Mutating an antibody against a RelE/ParE family toxin

The starting design is an antibody Fv, a pair of heavy and light variable domains, set against a type II toxin-antitoxin system RelE/ParE family toxin. All structures and effects on binding here are computed estimates, plausible but not measured.

The target sequence is: MVWKIEYSPRVVKAFKKDLDHEIVRRMVAKLEEAAALDDPTEMAKPMQGGLKGLWSYRIAGGYRVIADVQPDRLVILAVDAGPRRSVYER

The starting design is: VH: QVQLQESGAGLVKPSETLSLTCGVAGGSISGYYWSWIRQPPGKGLEWIGEIDHDGFASYNPSLKSRVTISVDTSKSQFSLKLSSVTAADTAVYYCARINELKHGIALIDYWGQGTLVTVSS VL: DIQMTQSPSILSASVGDRVTITCRASQSVNGEVAWYQQKPGKAPTLVIYDASTLHSGVPSRFSGTESGTEFTLTISSLQPDDFATYYCQQLFDEPYTFGQGTKLEIK

Modelled complex:
Amino acid sequence: MVWKIEYSPRVVKAFKKDLDHEIVRRMVAKLEEAAALDDPTEMAKPMQGGLKGLWSYRIAGGYRVIADVQPDRLVILAVDAGPRRSVYER
Amino acid sequence: QVQLQESGAGLVKPSETLSLTCGVAGGSISGYYWSWIRQPPGKGLEWIGEIDHDGFASYNPSLKSRVTISVDTSKSQFSLKLSSVTAADTAVYYCARINELKHGIALIDYWGQGTLVTVSS
Amino acid sequence: DIQMTQSPSILSASVGDRVTITCRASQSVNGEVAWYQQKPGKAPTLVIYDASTLHSGVPSRFSGTESGTEFTLTISSLQPDDFATYYCQQLFDEPYTFGQGTKLEIK
């Protein structure tokens, strides 16, 4: 399977303005690693509550990338990225 | 089989810098996070911080202004420096490995034996 | 910081008893809780991770449960080797805080 990674406007903004480049590099690398799997969710924990259906990827330093993993399109859509407290409190 | 061993001075004078090294044997530095945790005598455990093999560190906010964690992959070691120590920094210091399993599960799977550091005049 | 409130502080029990130790998180931690056993003069050792998964080599009399922000460690039939201090830890958000500990003592 060939998974593609897409980034929402919210994530693109966070990458450019809010997050250190070292964190962004780790987020991209994590998603690229996930995209190389037949099932990208093997590297992620399912979200609960109002974010049910989304997936959380753990990044060093207490950061997370939240993704919509879409098997019908073979797309990993990054929908949020940041410190854990900012992504879980929305 | 992975083994972690703390080393460094067991006695540090107030206002000086506490310095410890953790040697990692039987396993790779890469692919894991490396952490320092301390326990004052007769008290509970406090997470100090962590570092990955690329040298990205994060720290407990309560200690952030005084703490540095470093990694030397060529020596299979990581280290702790805590500046401006007081008696409140007297504790057993543990190094530890954080493993990330499938599904983003993180756990501490190996601890060093711990080393007591006493801050005294 | 996420506070982990552990109870009781001291638990007295006899060999063969069923014992339960409780840890309450100050907010949701998405089940990311570990339990450790510590004997005097030794490092902690992992018992349970991810709230309920038994670490390799830990006896099956140990179990963990989760209900909302409340986490429990249960020992179904206490053995002499189980008398120790137990700590919970959340690994959800930094700093990765520990509970204050429960000392399990022989009655």

Numbering runs sequentially along each chain, not by an antibody scheme. Binder residues are marked heavy or light, and all others belong to the target.

The antibody meets a surface rich in positive charge. Heavy Asp52 and Asp54 form salt bridges to the target helix carrying Arg25 and Arg26, while heavy Phe56 rests against target Ile23, Arg26 and Ala60. Heavy CDR3 reaches target Lys30, Thr41, Glu42 and Arg58. Light Glu32, Asp50 and Asp93 supply negative charge to target Lys45, Arg58, Arg64 and Arg84.

Does heavy His103Met strengthen predicted binding to the target? No, it weakens it. In heavy CDR3, the histidine side chain hydrogen-bonds to the backbone of target Thr41. Methionine keeps the main-chain link to Glu42 and adds contacts with Lys45 and Pro46, but cannot donate that side-chain bond, a likely reason for the setback.

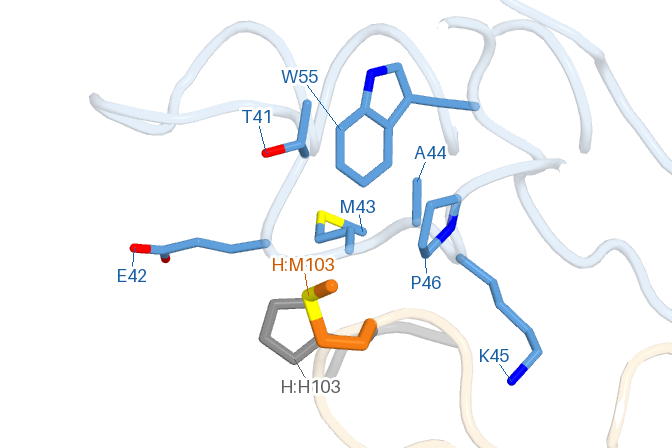
Heavy His103Met near target Thr41, Glu42, Lys45 and Pro46, with the old side chain gray, the new one orange and target residues blue. These views use one predicted model apiece and draw its polar contacts as dashes; the text goes by what most predictions agree on, which may be fewer bonds.

Is the heavy Phe56Tyr mutant better, worse or the same as the running best? Worse, by prediction. The CDR2 ring still lies against target Ile23 and Arg26, but trades Ala60 for Glu22, and nearby heavy Asp54 loses its salt bridges. The added hydroxyl may shift the loop enough to outweigh new hydrogen bonds elsewhere.

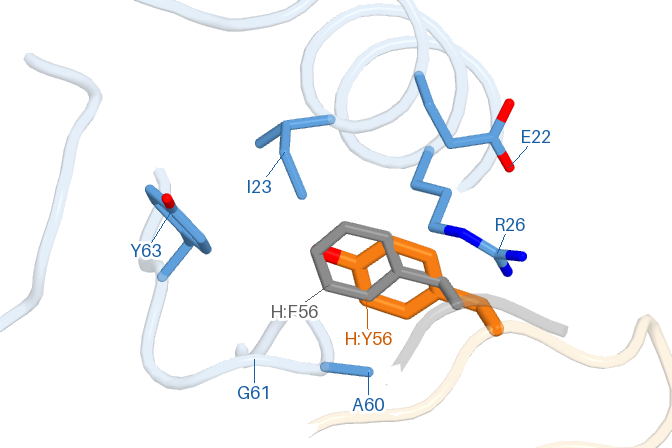
Heavy Phe56Tyr beside target Glu22, Ile23, Arg26 and Ala60.

How does heavy Ser58Thr with light Gly31Leu stack up against the running best? Roughly level in modelled binding. The threonine in heavy CDR2 settles against target Gly61, which serine only grazes, while the leucine in light CDR1 remains at the fringe of target Lys45. The extra bulk seems to add little, and neither mutation is kept.

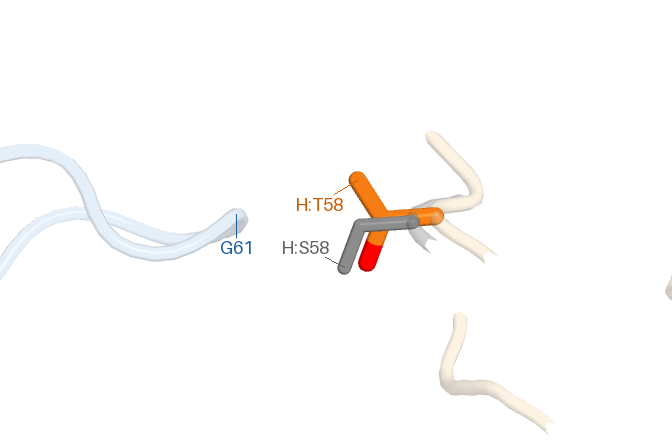
Heavy Ser58Thr next to target Gly61.

Does the heavy Asp54Trp mutant retain less affinity than the running best? Yes, it is predicted to retain far less. The aspartate in CDR2 pairs with target Arg25 and Arg26, and tryptophan replaces its charge with a large neutral ring. That is a plausible cause, but the mutant cannot be placed reliably, so its contacts are unknown.

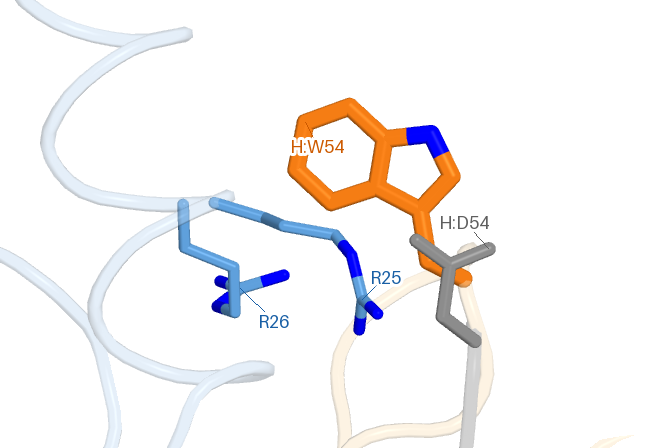
Heavy Asp54Trp with target Arg25 and Arg26.

Do heavy Asp54Glu and light Glu94Gln together strengthen binding? Yes, predicted binding improves, and this mutant becomes the running best. The longer acid keeps the salt bridges to target Arg25 and Arg26, and the glutamine in light CDR3 still lies on target Gly61 and Gly62. Heavy Tyr33 gains a hydrogen bond to the backbone of target Ala60. Removing a charge that has no salt-bridge partner may help, though this pair alone cannot assign the credit.

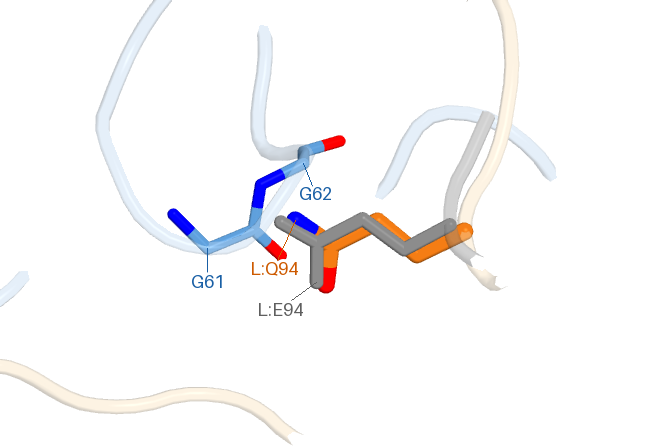
Light Glu94Gln beside target Gly61 and Gly62.

Is heavy Asp52Thr better, worse or the same for binding? About the same in the prediction, and it is not kept. This CDR2 position gives up its salt bridge to target Arg26, which threonine only brushes. Heavy Gly104 gains a backbone hydrogen bond to target Arg58, perhaps offsetting this and other nearby losses.

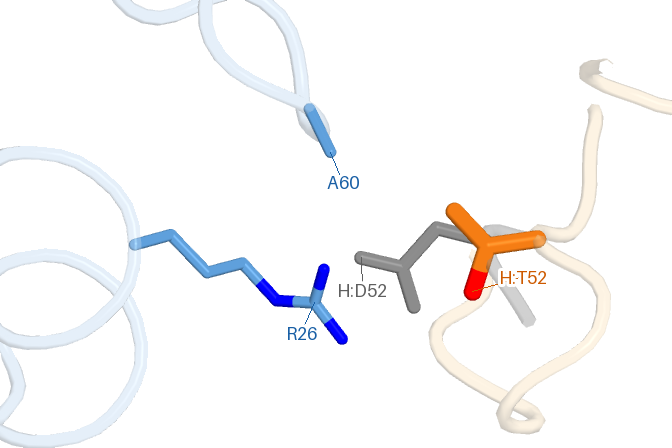
Heavy Asp52Thr near target Arg26 and Ala60.

How does light Asp50Tyr compare with the running best? It falls behind in computed binding. The aspartate in light CDR2 pairs with target Lys45, whereas tyrosine finds no lasting partner. Light Glu32 picks up target Lys45 but loses Arg64, suggesting that the remaining acid cannot cover this basic patch as well.

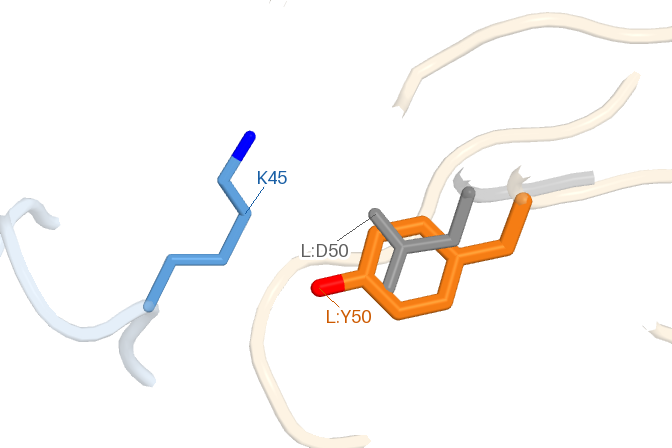
Light Asp50Tyr beside target Lys45.

Does heavy His103Lys retain less affinity than the running best? No, its predicted affinity is about the same, and histidine stays. Lysine preserves the main-chain bonds to target Glu42 and Lys45 and, although it no longer packs against Glu42, hydrogen-bonds to the Thr41 backbone. Unlike methionine, it has a side-chain donor to offer.

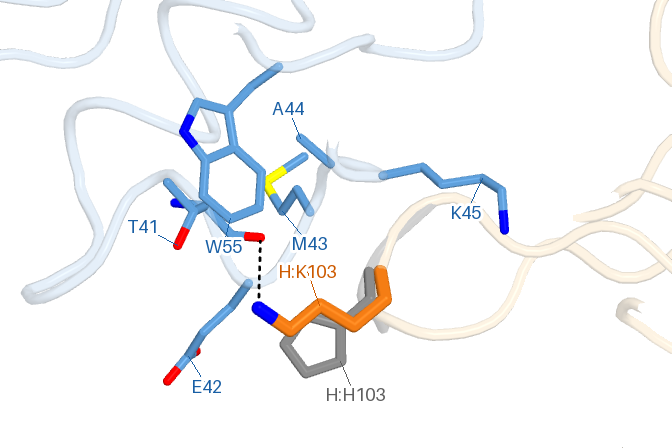
Heavy His103Lys near target Thr41, Glu42 and Lys45.

Does light Glu32Trp strengthen binding? No, binding is predicted to become much weaker. The glutamate in light CDR1 lies against target Lys45 and forms salt bridges with Arg58 and Arg64. The mutant's position is too uncertain to read contacts from, but a bulky, uncharged ring probably suits this cluster of positive charges poorly.

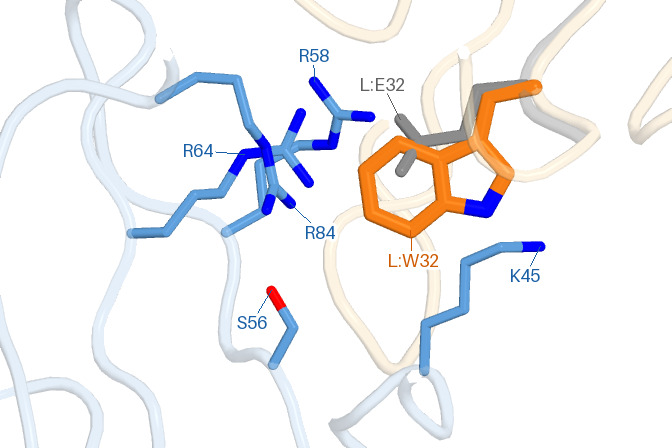
Light Glu32Trp, laid onto the earlier design's pose, among target Lys45, Arg58, Arg64 and Arg84.

Is light Glu32Asp better, worse or the same as the running best? Much the same in modelled binding, so glutamate stays. The shorter acid keeps the salt bridge to target Arg58 and pairs with Lys45 in place of Arg64. Charge appears to matter more here than exact reach.

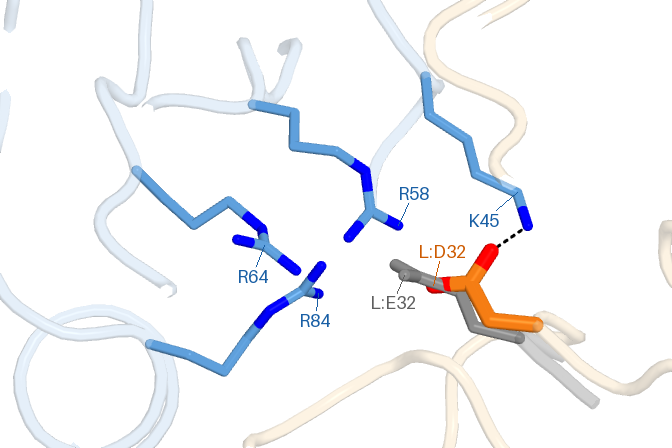
Light Glu32Asp among target Lys45, Arg58, Arg64 and Arg84.

Where does heavy Gly104Lys stand against the running best? Roughly level by prediction, and it is not carried forward. Glycine in CDR3 hardly meets the target, while lysine lies along the stretch from Glu42 to Lys45. However, heavy His103 loses its main-chain bond to target Glu42, and heavy Glu100 switches its salt bridge from target Lys30 to Arg58. The gains and losses may cancel.

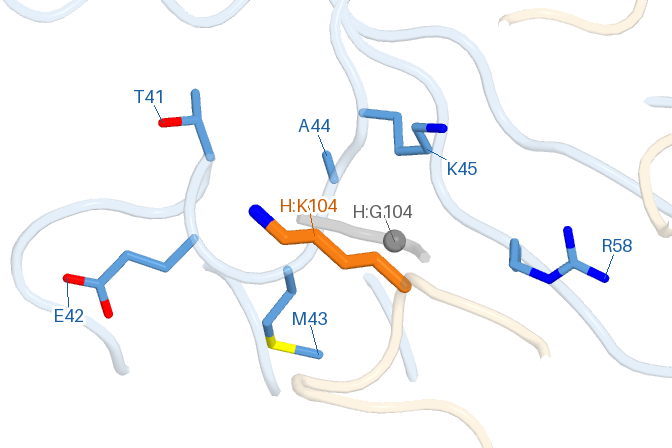
Heavy Gly104Lys near target Glu42, Met43, Ala44, Lys45 and Arg58.

Does the mutant with heavy Phe56Leu and light Tyr96Leu retain less affinity? No, it is expected to retain about as much, and the running best is unchanged. Heavy Leu56 still covers target Ile23, Arg26 and Ala60, though not Glu22 or Gly61, so an aliphatic side chain seems able to replace the ring. In light CDR3, leucine gives up tyrosine's hydrogen bond to target Arg58, with no evident net cost to the pair.

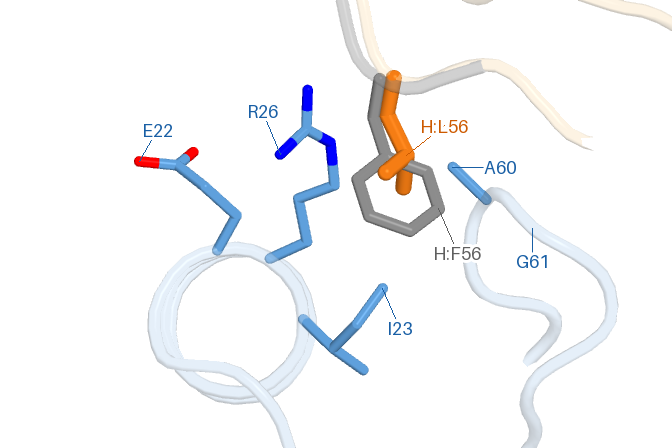
Heavy Phe56Leu beside target Ile23, Arg26, Ala60 and Gly61.

Does light Asn30Asp strengthen binding? Yes, it strengthens predicted binding and joins the running best. The asparagine in light CDR1 rests against target Gln48. Aspartate, nearly the same shape, forms salt bridges with Lys45 and Arg84 and a backbone hydrogen bond to Lys45. Matching the local positive charge probably outweighs the salt bridges lost by light Asp50 and heavy Glu54, helped by new light CDR3 contacts with target Arg85.

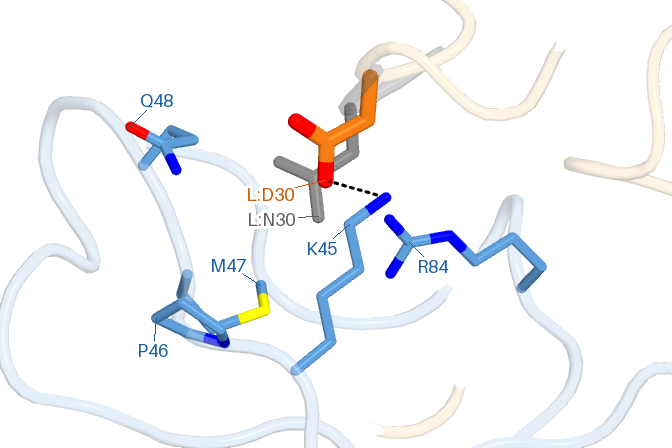
Light Asn30Asp near target Lys45, Gln48 and Arg84.

Is heavy His103Arg better, worse or the same for binding? The same, as far as the prediction tells, and it is not kept. Arginine preserves the bonds to the backbones of target Thr41 and Glu42 and adds one to the Thr41 side chain. Together with lysine and methionine, it points to a preference for a hydrogen-bond donor over any particular shape.

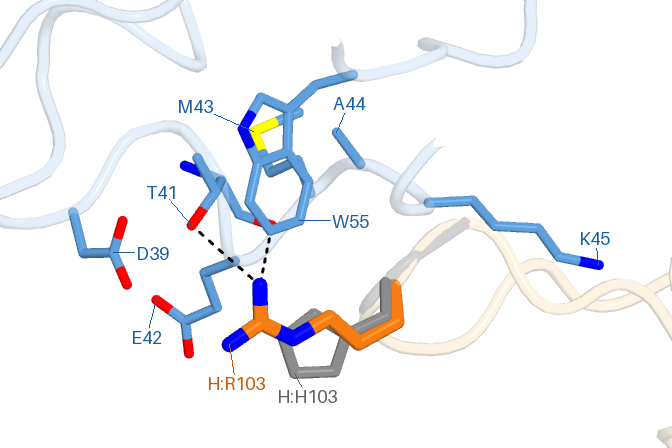
Heavy His103Arg near target Asp39, Thr41 and Glu42.

How does heavy Glu54Asp, a return to the starting residue, stack up? Roughly level in predicted binding, so glutamate remains. Either acid pairs with target Arg25. This hints that light Glu94Gln supplies the earlier joint gain, although the background has since changed.

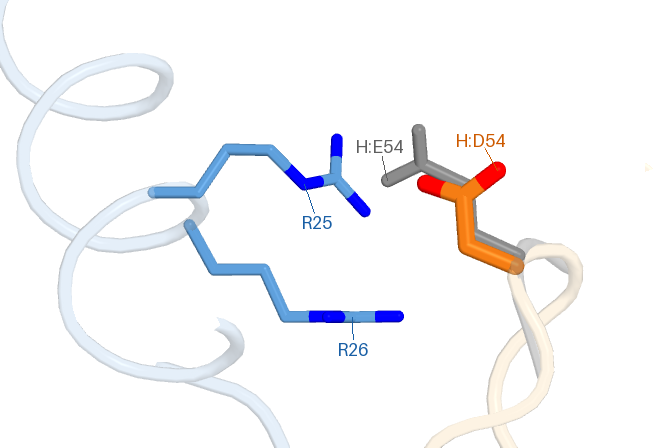
Heavy Glu54Asp with target Arg25 and Arg26.

Does heavy Ala106Leu retain less affinity than the running best? No, it is predicted to hold more, and it becomes the running best. Both CDR3 side chains lie against target Arg58, but leucine offers more nonpolar surface to the arginine's long stem, which may improve the fit. Among the accompanying shifts, heavy His103 gains a hydrogen bond to the backbone of target Ala44, and light Asp93 takes over from light Asp30 in pairing with target Arg84.

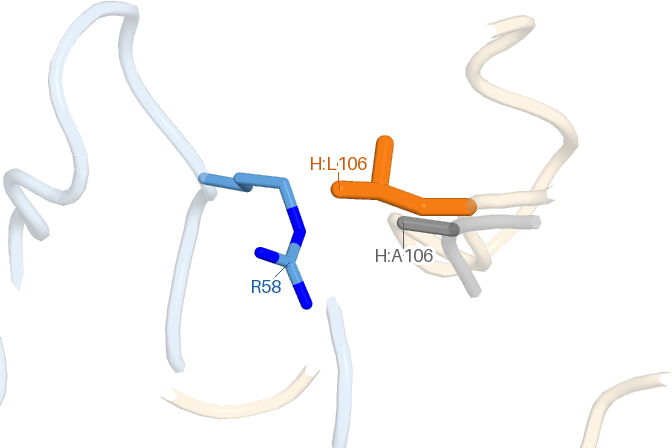
Heavy Ala106Leu beside target Arg58.

Does light Tyr96Met strengthen binding? No, computed binding stays about the same, and tyrosine is retained. In the running best this CDR3 tyrosine only skims target Arg58, and methionine makes no consistent contact. Light Leu91 loses its backbone hydrogen bond to that arginine without a clear penalty.

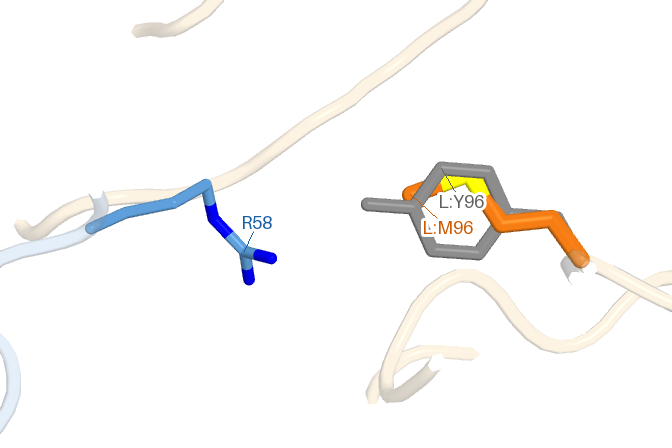
Light Tyr96Met near target Arg58.

Is heavy Phe56Thr with light Tyr96Phe better, worse or the same? Far worse in predicted binding. The small, polar threonine loses the ring's packing against target Ile23, Arg26 and Gly61, while light Phe96 stays as marginal to target Arg58 as tyrosine. Since other replacements at light 96 are tolerated, the heavy mutation is the likelier cause, though it is not tested alone.

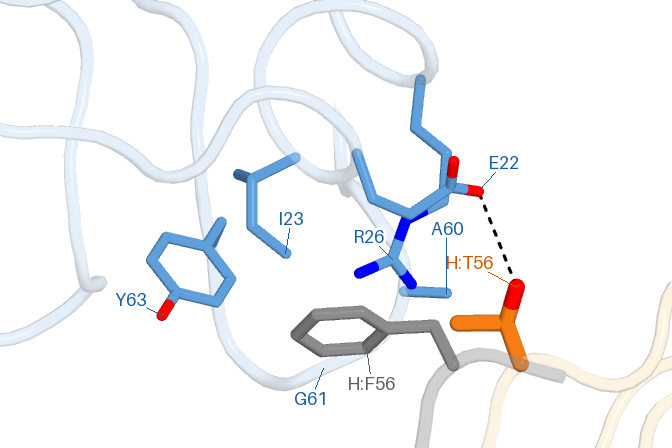
Heavy Phe56Thr beside target Glu22, Ile23, Arg26 and Gly61.

The best design overall carries heavy Asp54Glu and Ala106Leu with light Asn30Asp and Glu94Gln. It is predicted to bind far better than the starting design, and its interface is modelled with confidence.

Its sequence is: VH: QVQLQESGAGLVKPSETLSLTCGVAGGSISGYYWSWIRQPPGKGLEWIGEIDHEGFASYNPSLKSRVTISVDTSKSQFSLKLSSVTAADTAVYYCARINELKHGILLIDYWGQGTLVTVSS VL: DIQMTQSPSILSASVGDRVTITCRASQSVDGEVAWYQQKPGKAPTLVIYDASTLHSGVPSRFSGTESGTEFTLTISSLQPDDFATYYCQQLFDQPYTFGQGTKLEIK

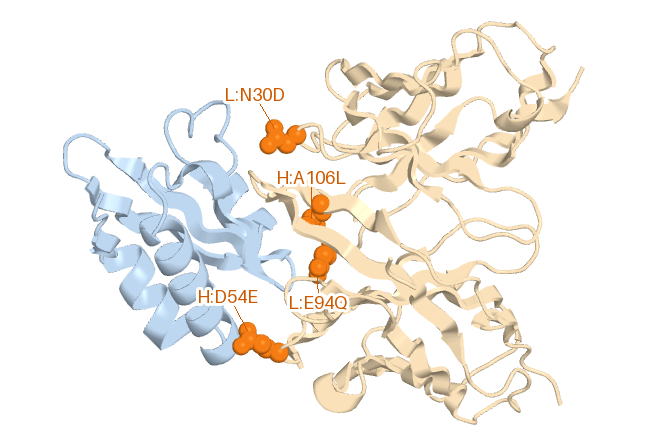
The whole final complex, with the target pale blue, the binder pale orange and side chains that differ from the start as orange spheres.

The predictions favor a binder that answers this target's positive charges with acids: aspartate at light 30 and either acid at light 32 for the patch around target Lys45 and Arg58, and either acid at heavy 54 for target Arg25. Aspartate also does better than tyrosine at light 50. Not every acid is needed, however. Heavy 52 tolerates threonine, and neutral glutamine appears to suit light 94, which faces target glycines.

Between the charges, the predictions favor nonpolar packing, with leucine at heavy 106 against target Arg58 and phenylalanine, or perhaps leucine, at heavy 56 against target Ile23 and Arg26. Heavy 103 does best with a donor for the target Thr41 backbone, whether histidine, lysine or arginine, while light 96 is permissive. The changes to avoid are large aromatics in place of the acids at heavy 54, light 32 and light 50, methionine at heavy 103, and tyrosine or probably threonine at heavy 56.